# Reshaping an antibody Fv against a SpoU-type methyltransferase

The surface this binder covers is mostly loops, with a few helix residues and two aromatic side chains from a strand. It belongs to a bacterial tRNA/rRNA methyltransferase SpoU type domain-containing protein. The structures and binding effects described here are model predictions, and experiments might show something different.

Target sequence: MRVKKITELNRLSVEEFKSEPKTPLIIVLDNVRSLNNIGSVFRTSDAFLVEAVYLCGITATPPNVEIHKTALGAENSVAWAYYSDTDQAVEELKKNGYTLCAVEQAQNSIMLDELQLDSTKKYAVILGNEVKGVQQDVVSRCDCCVEIPQYGTKHSLNVSVAAGMVIWEFSKQLK

Starting Fv: VH: QVQLVQSGAELKKPGSSVKVSCKASGYDFTYYFMNWVKQAPGQGLEWIGRILPYADSTHYNQDFKDKATLTVDKSTNTAYMELSSLRSEDTAVYYCAREYDEGLADWGQGTLVTVSS VL: DIQMTQSPSTLSASVGDRVTITCKASENIENYLSWYQQKPGKAPKLLIYGASKLQTGVPSRFSGSGSGTDFTLTISSLQPDDFATYYCGQIAVDPITFGQGTKVEVK

This is the structural model for those sequences.
């Protein structure tokens, strides 16, 4: 087994990315505080052709040097929009026919490893504040809640790590 | 090299209003939250709210929701805070502060608002 | 709202002393805590963000530690320029809240 050289990877240009058909998946950041987490979500979203990242409330926007440090330019390829309140993003997504899934540890949640998506639908996945999680009002407006099963000593995952797991699983099922 | 230059001291009568300005330079004004902070004489710091110029998006401390109005003028890179129905307890120094690096990184010099009859 | 409680309220110290100020949050705020220095008649100045990260241009004698609910600002060897009031503040969730301040004064 040989590690591929960068020249062997055949990555899209930013212009090619913008015209490429996207996974019918939008990532919503509900009051995410960490600039490093925001940038990491952009980078993962670029990797899996995510349709857009919605930045809500206190969530900072590009351009930002600290976001760039983890996004590495993905904030220039992946489409994004800012919403003053996450409720506004939720209303827009419902209006446009998206199925909304909150990523939380909630009653009646669906475990990510048991999740079955409908490939004819388009989805928005909501990730929350590092301290408070996804706002309860937002969770209550979602069509489902997706939970990542955990068995260790910590109560929760880093939000960008959770985003990576969910983006992978959704992109795999929505191919 | 970030600079926030605030308007000068104000002496106001109860019941009137005041509009404090904060002119920003040295960074892209559009994409960073501008915060406002109150410090009453001899007291600590109290957060009033913030505005994101990109979307004219405001978030207020509930204690100031009926007192303060935050606006921006992107053409002049200036943030404004208007305080209405002034009372003696509104006497304070008011600061603008730019949010950066997950903190209030850059501060204006402060504007003293004195409310007296 | 997340309450921030500083200790002590006032601290008398001499140049060269090691100074420790504590800040306690009423709820877990992870590391979303900042420390500010304010001298009379001046605006606050950011010293530490993310609980332990030193702001550009701040002397290395300042350090921050802690996470969750308990945080500490340390000045390893107090200098004449360091007599001031110090505030902690959290930005994890709205409203942004500050401690009541710690005045460090000449002994």
């Amino acid at each position: 087994m040989r590690v591929k050289k960068i020249t062997e990877l055949n990555r899209l240009s930013v212009e090619e990315f913008k015209s490429e058909p996207k996974t019918p998946l939008i990532i919503v950041l509900d009051n995410v505080r960490s600039l490093n987490n925001i940038g990491s979500v952009f980078r993962t979203s670029d990797a899996f052709l995510v349709e857009a990242v919605y930045l809500c409330g206190i969530t900072a926007t590009p351009p930002n040097v600290e976001i760039h440090k983890t996004a590495l330019g993905a904030e220039n390829s992946v489409a994004w929009a800012y919403y003053s309140d996450t409720d506004q993003a939720v209303e827009e997504l419902k209006k446009n026919g998206y199925t909304l899934c909150a990523v939380e540890q909630a009653q009646n949640s669906i475990m990510l490893d048991e999740l079955q998506l409908d490939s004819t639908k388009k989805y928005a996945v909501i990730l929350g504040n590092e301290v408070k999680g996804v706002q309860q009002d937002v969770v209550s407006r979602c069509d489902c809640c997706v939970e990542i099963p955990q068995y260790g000593t910590k109560h929760s995952l880093n939000v960008s790590v959770a985003a990576g797991m969910v983006i992978w699983e959704f992109s795999k099922q929505l191919k | 090299q970030v600079q926030l230059v605030q308007s000068g001291a104000e002496l106001k009568k109860p019941g009137s209003s005041v509009k404090v300005s904060c002119k920003a330079s040295g960074y892209d004004f559009t994409y960073y939250f501008m915060n406002w902070v109150k410090q009453a004489p001899g007291q600590g710091l109290e957060w009033i709210g913030r505005i994101l110029p990109y979307a004219d998006s405001t978030h207020y401390n509930q204690d100031f929701k009926d007192k303060a109005t935050l606006t921006v003028d992107k053409s002049t890179n200036t943030a404004y805070m208007e305080l209405s129905s002034l009372r003696s307890e509104d006497t304070a120094v008011y600061y603008c502060a730019r949010e950066y690096d997950e903190g209030l990184a850059d501060w204006g010099q402060g504007t003293l608002v004195t409310v007296s009859s | 709202d997340i309450q921030m409680t500083q200790s002590p309220s006032t601290l008398s110290a001499s140049v060269g002393d090691r100074v420790t100020i504590t800040c306690k949050a009423s709820e877990n705020i992870e590391n979303y805590l900042s420390w500010y220095q304010q001298k009379p008649g001046k605006a606050p100045k950011l010293l530490i963000y993310g609980a332990s990260k030193l702001q550009t241009g701040v002397p290395s004698r300042f350090s921050g530690s802690g996470s969750g609910t308990d945080f500490t600002l340390t000045i390893s060897s107090l200098q004449p320029d360091d007599f001031a009031t110090y505030y902690c503040g959290q930005i994890a969730v709205d409203p942004i809240t500050f401690g009541q301040g710690t005045k460090v004064e000449v002994k």

Numbering runs sequentially along each chain, without an antibody scheme. Binder residues are marked VH or VL, and all others belong to the target.

At the start, VH lies across Ile58, Pro63, Trp80 and Tyr82, while VL covers the loop from Asn129 to Lys132. Both chains meet the target's Arg33. Each round alters the baseline, meaning the best design so far.

## Round 1: VH Gln33 and VL Tyr91

Glutamine in place of VH Phe33 (CDR-H1), with tyrosine in place of VL Ile91 (CDR-L3), is expected to hurt binding greatly. In the baseline, the phenylalanine rests on Ile58 and the isoleucine on Arg33. The variant cannot be placed reliably on the target, so its contacts offer no explanation. Neither change stays.

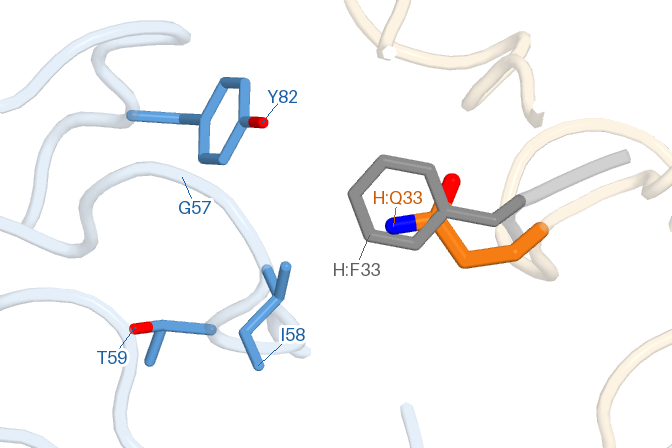
Glutamine (orange) in place of VH Phe33 (gray), with target Gly57, Ile58, Thr59 and Tyr82 in blue. Dashes in these pictures mark polar contacts in a single prediction; the text follows the consensus of the predictions, so the two can differ.

## Round 2: VL His32 and VL Glu91

Histidine in place of VL Tyr32 (CDR-L1) and glutamate in place of VL Ile91 bring a large predicted loss and are dropped. The tyrosine spans Arg33, Ser34, Glu130 and Val131, whereas histidine reaches only Arg33. Glutamate keeps the backbone hydrogen bond to Arg33 but gives up isoleucine's packing without forming a salt bridge. Thinner packing at both positions may be responsible.

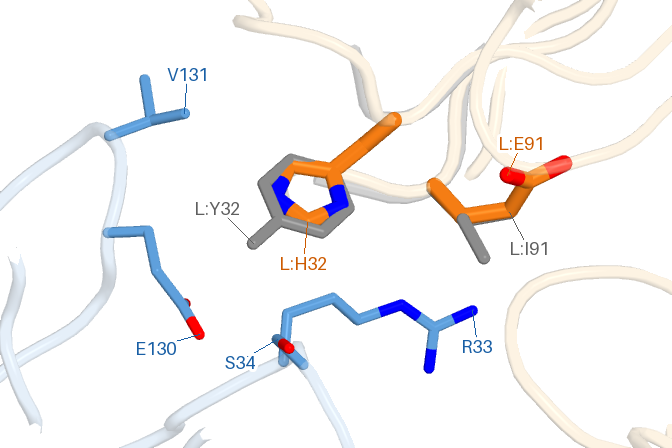
Histidine in place of VL Tyr32 and glutamate in place of VL Ile91, beside Arg33, Ser34, Glu130 and Val131.

## Round 3: VH Tyr52 and VL Asn30

Tyrosine in place of VH Leu52 (CDR-H2), with asparagine in place of VL Glu30 (CDR-L1), is predicted to boost binding. Leucine touches only Tyr82. Tyrosine keeps that contact and also lies against Thr61, hydrogen bonding to its side chain and backbone. Asparagine removes a negative charge beside Glu130 and bonds to that residue's backbone.

Elsewhere, VH Tyr100 gains a hydrogen bond to Glu66, while VH Ser57 and VH Glu102 lose theirs to Ser84 and Leu35. Either change could supply the benefit, and both enter the baseline.

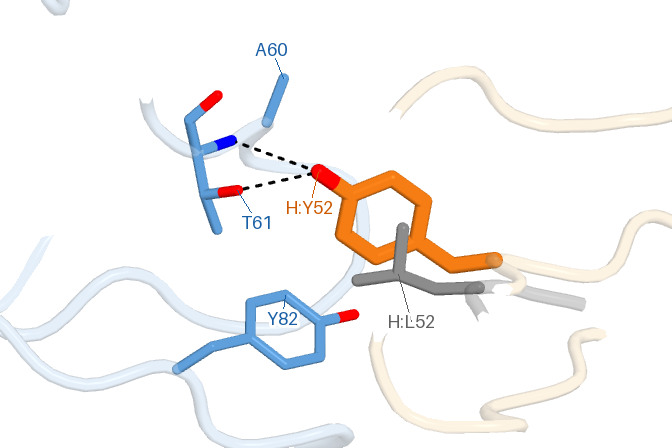
Tyrosine in place of VH Leu52, near Ala60, Thr61 and Tyr82.

## Round 4: VH Trp32 and VH Ala57

Tryptophan in place of VH Tyr32 (CDR-H1) and alanine in place of VH Ser57 (CDR-H2) give a predicted gain. Where tyrosine only grazes Asn64, the larger indole settles against both Leu35 and Asn64. Alanine forfeits serine's hydrogen bond to Tyr82 but fits against Tyr82 and Ser84. Added packing plausibly outweighs the lost bond, though the credit cannot be divided. Both changes are carried forward.

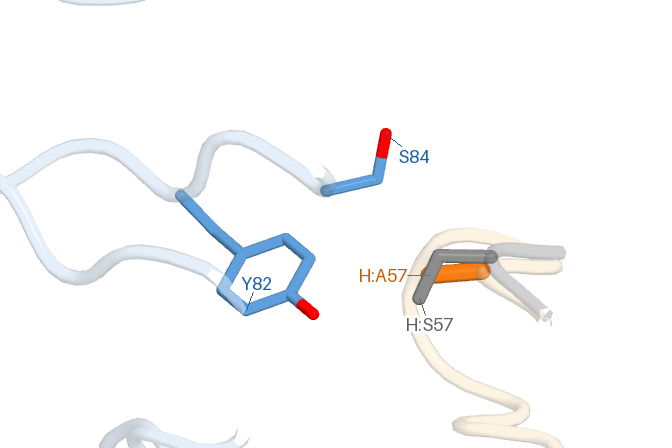
Alanine in place of VH Ser57, next to Tyr82 and Ser84.

## Round 5: VH Asp33 and VH Val57

With aspartate in place of VH Phe33 and valine in place of VH Ala57, the predicted loss is large, and the baseline stands. No trustworthy complex emerges. Aspartate would put a charge where the ring covers nonpolar Ile58 and Ala60, and branched valine might crowd Tyr82 and Ser84.

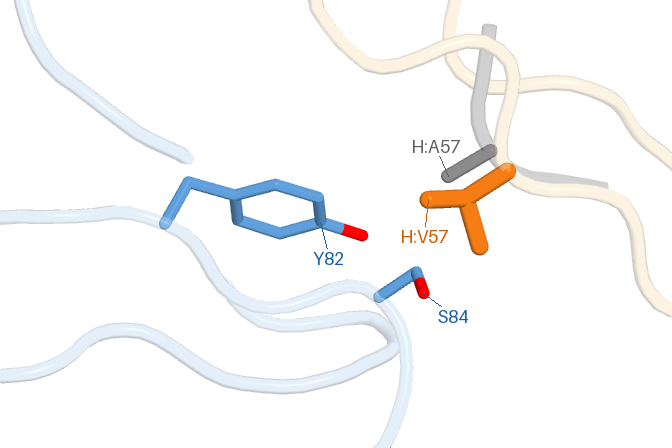
Valine in place of VH Ala57, with Tyr82 and Ser84.

## Round 6: VH Leu54

Leucine in place of VH Tyr54 (CDR-H2) leaves predicted binding about the same. Tyrosine leans on Trp80 and Tyr82, while leucine keeps Trp80 and trades Tyr82 for Thr61. An aromatic ring therefore seems optional here, provided a nonpolar group remains. The baseline retains tyrosine.

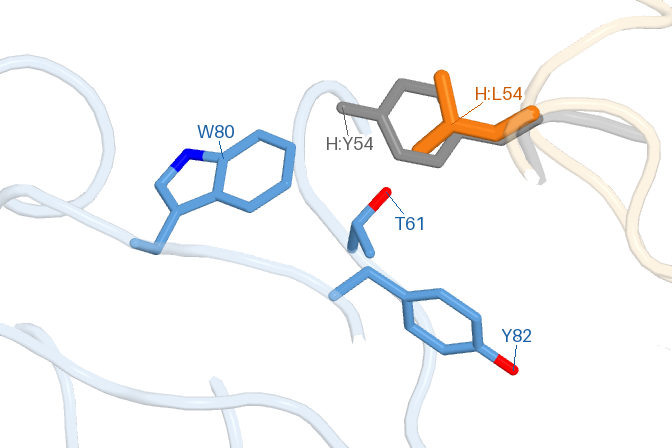
Leucine in place of VH Tyr54, among Thr61, Trp80 and Tyr82.

## Round 7: VL Arg32

Arginine in place of VL Tyr32 is predicted to diminish binding sharply. It forms a salt bridge with Glu130 but loses the ring's contacts with Arg33 and Val131. Pairing charges means stripping water from them, so the bridge probably repays too little of the lost packing. Tyrosine stays.

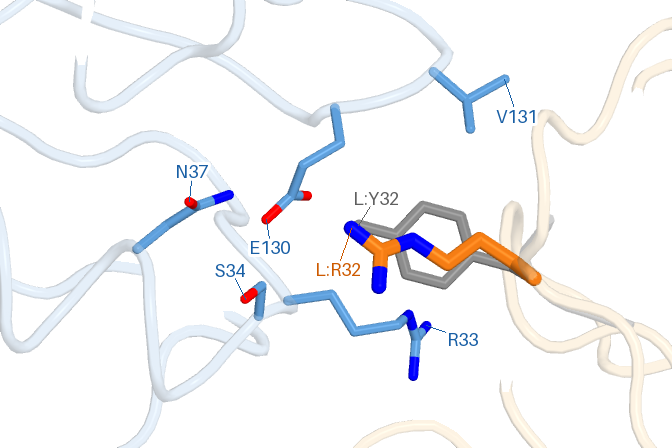
Arginine in place of VL Tyr32, near Arg33, Glu130 and Val131.

## Round 8: VH Asp99 and VL Arg32

Aspartate in place of VH Glu99 (CDR-H3), together with arginine in place of VL Tyr32, is expected to hurt. The shorter acid preserves the salt bridge to Arg33. The new arginine again misses Arg33 and Val131, and now touches Glu130 without a bridge. The loss is milder than with arginine alone, for reasons the contacts leave unclear. The pair is set aside.

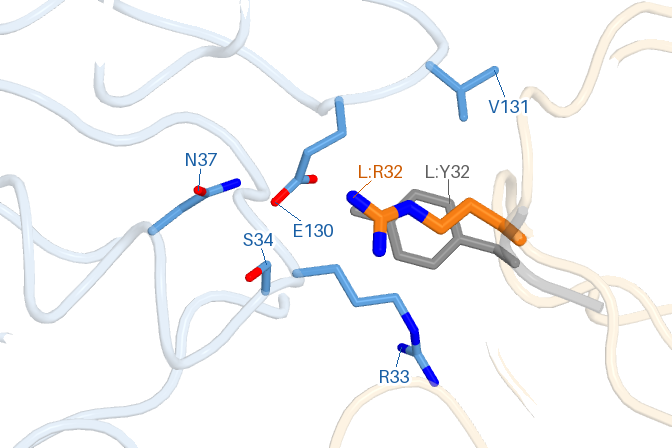
Arginine in place of VL Tyr32, with Arg33, Ser34, Asn37, Glu130 and Val131.

## Round 9: VH Gly52 and VL Asn94

Glycine in place of VH Tyr52 and asparagine in place of VL Asp94 (CDR-L3) produce a large predicted loss and are discarded. The variant's position on the target is uncertain. Glycine removes the side chain that engages Thr61 and Tyr82, whereas the aspartate only brushes Arg33 and Ile58, making glycine the likelier cause.

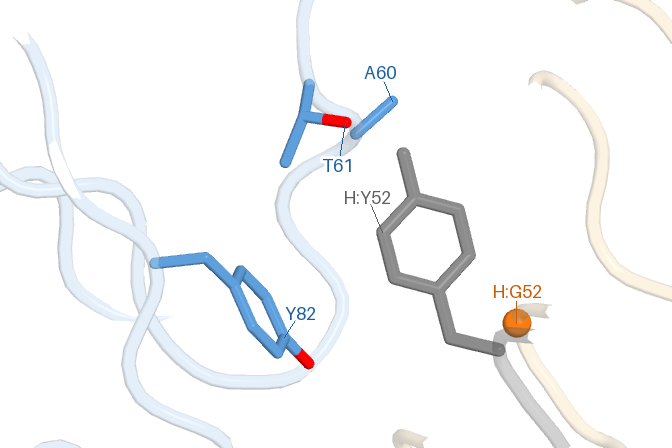
Glycine in place of VH Tyr52, facing Ala60, Thr61 and Tyr82.

## Round 10: VH Trp52 and VH Gly101

Tryptophan in place of VH Tyr52, with glycine in place of VH Asp101 (CDR-H3), is expected to hurt badly. Without a dependable structure, the reasons are conjecture. Tryptophan is bulkier and has no hydroxyl to offer Thr61. Glycine removes a like charge near Glu66, but also a side chain that contacts Leu35, and it may loosen the loop. The baseline holds.

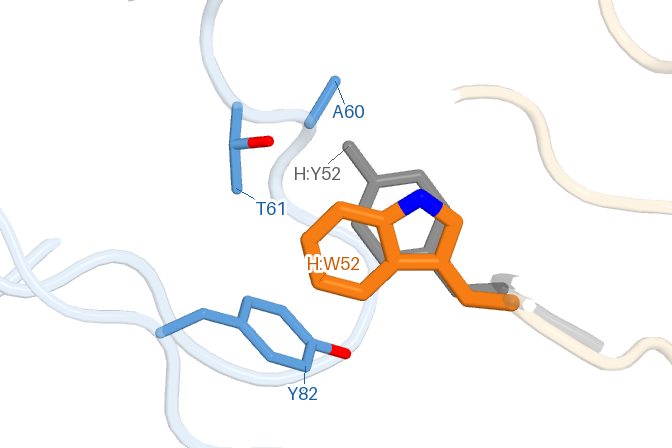
Tryptophan in place of VH Tyr52, beside Ala60, Thr61 and Tyr82.

## Round 11: VL Val92

Valine in place of VL Ala92 (CDR-L3) is expected to help. It retains alanine's contact with Val131 and backbone hydrogen bond to Asn129, and its extra bulk reaches Arg33. That fuller fit apparently outweighs the contacts lost between VH His59 and Ile58 and between VL Asn30 and Val131. Made alone, this change earns the credit and joins the baseline.

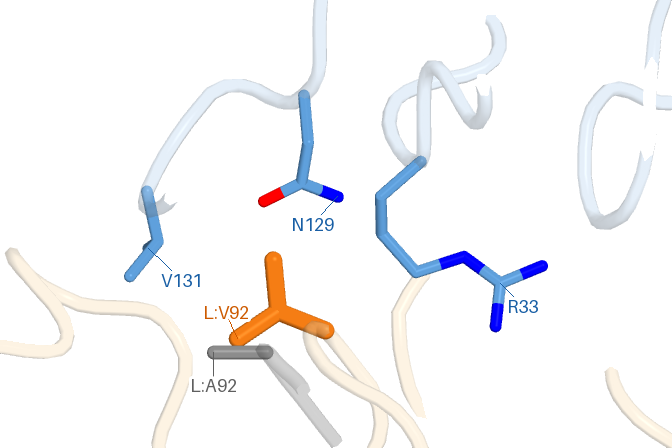
Valine in place of VL Ala92, among Arg33, Asn129 and Val131.

## Round 12: VH Met33 and VL Met32

Methionine in place of both VH Phe33 and VL Tyr32 is predicted to diminish binding. In VH it keeps Ile58 but loses Ala60, and in VL it keeps Arg33 and Glu130 but loses Val131. Flexible chains seem to cover these patches less fully than flat rings, though their separate costs are unknown. Both rings remain.

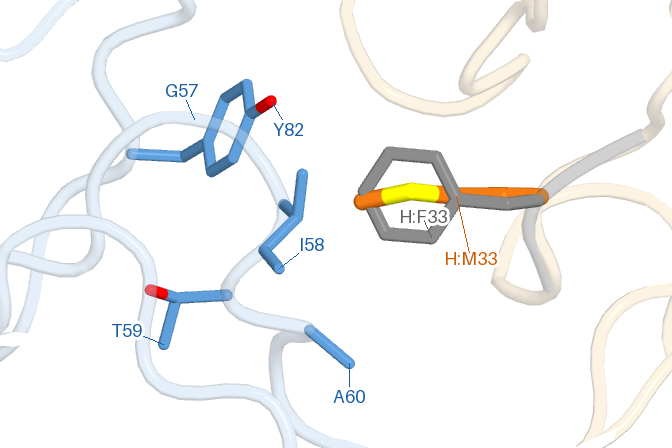
Methionine in place of VH Phe33, near Ile58, Ala60 and Tyr82.

## Round 13: VH Arg33 and VL Gly92

Arginine in place of VH Phe33 and glycine in place of VL Val92 lead to a large predicted loss. The arginine still touches Ile58 and hydrogen bonds to the backbone from Gly57 to Thr59, but leaves Ala60. Glycine keeps the backbone bond to Asn129 while surrendering valine's packing on target Arg33 and Val131. The new bonds appear unable to compensate, and neither change is kept.

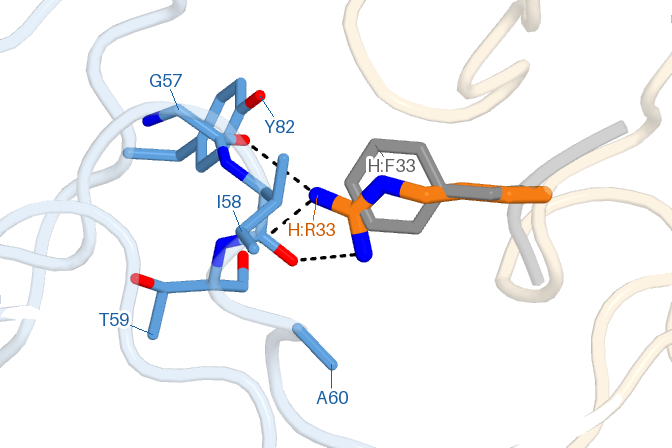
Arginine in place of VH Phe33, alongside Gly57, Ile58, Thr59 and Ala60.

## Round 14: VH Leu33 and VL Arg91

Leucine in place of VH Phe33, with arginine in place of VL Ile91, is predicted to diminish binding greatly. Leucine loses Ala60 and scarcely reaches Ile58. The arginine maintains isoleucine's contacts with Arg33 but sets one positive charge beside another. VH His59 also lets go of Gly57 and Ser84. Any of these could contribute, and the pair is dropped.

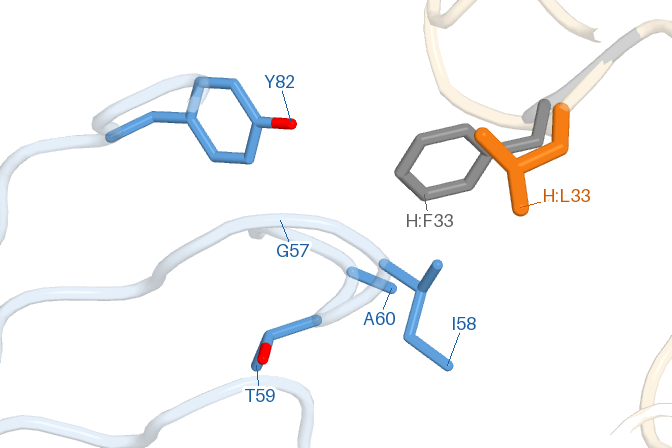
Leucine in place of VH Phe33, with Gly57, Ile58 and Ala60.

## Round 15: VL Asn94

With asparagine in place of VL Asp94, predicted binding is essentially unchanged, so aspartate stays. Either side chain merely skims Ile58, suggesting that the charge matters little. Although the baseline has since changed, this supports blaming VH Gly52 for the loss in round 9.

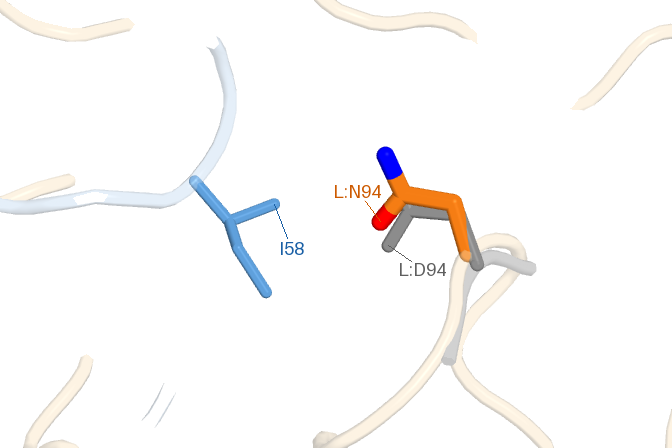
Asparagine in place of VL Asp94, near Ile58.

## Round 16: VH Leu57

Leucine in place of VH Ala57 brings a large predicted loss and is rejected. Alanine sits against Tyr82 and Ser84, while the leucine variant finds no convincing placement. Limited room is a reasonable inference, since serine and alanine are accommodated and the variants carrying valine or leucine fare poorly.

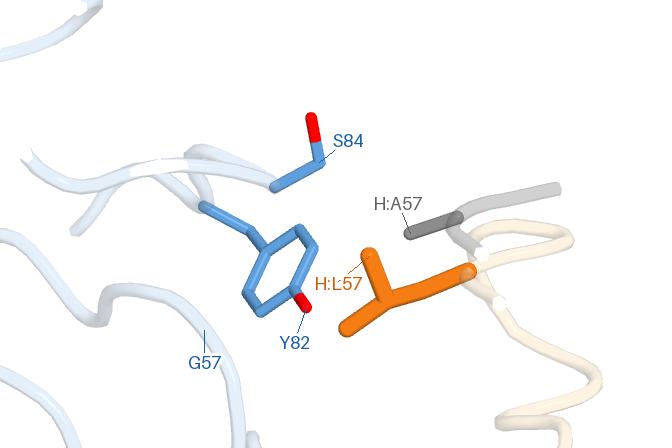
Leucine in place of VH Ala57, beside Gly57, Tyr82 and Ser84.

## The final design and what the target favors

The best design combines VH Trp32, VH Tyr52, VH Ala57, VL Asn30 and VL Val92. It shows a large predicted gain over the start, and its interface is modelled with confidence.

Final Fv: VH: QVQLVQSGAELKKPGSSVKVSCKASGYDFTYWFMNWVKQAPGQGLEWIGRIYPYADATHYNQDFKDKATLTVDKSTNTAYMELSSLRSEDTAVYYCAREYDEGLADWGQGTLVTVSS VL: DIQMTQSPSTLSASVGDRVTITCKASENINNYLSWYQQKPGKAPKLLIYGASKLQTGVPSRFSGSGSGTDFTLTISSLQPDDFATYYCGQIVVDPITFGQGTKVEVK

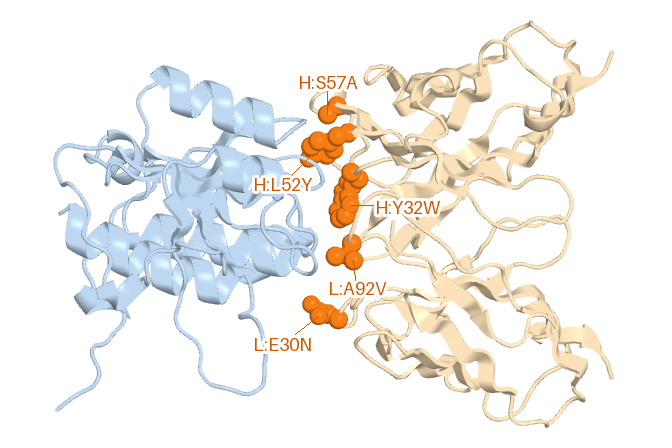
The final complex, with the target pale blue, the binder pale orange and the changed side chains as orange spheres.

On VH, the predictions favor phenylalanine at position 33 over Ile58 and Ala60, although every alternative there comes with a second change. They favor tyrosine at VH 52, combining packing on Tyr82 with hydrogen bonds to Thr61, and a small residue at VH 57. A broad ring at VH 32 and a neutral amide at VL 30 each belong to a paired gain.

Around target Arg33 and Val131, the preferred arrangement is tyrosine at VL 32, branched nonpolar side chains at VL 91 and VL 92, and an acid at VH 99 to pair with the arginine. VH 54 tolerates leucine, and VL 94 tolerates asparagine.

The predictions argue against bulk at VH 57, glycine at VH 52, and charged replacements for VH Phe33, VL Tyr32 or VL Ile91. On this surface, they favor keeping close packing even when giving it up would buy a salt bridge or extra hydrogen bonds.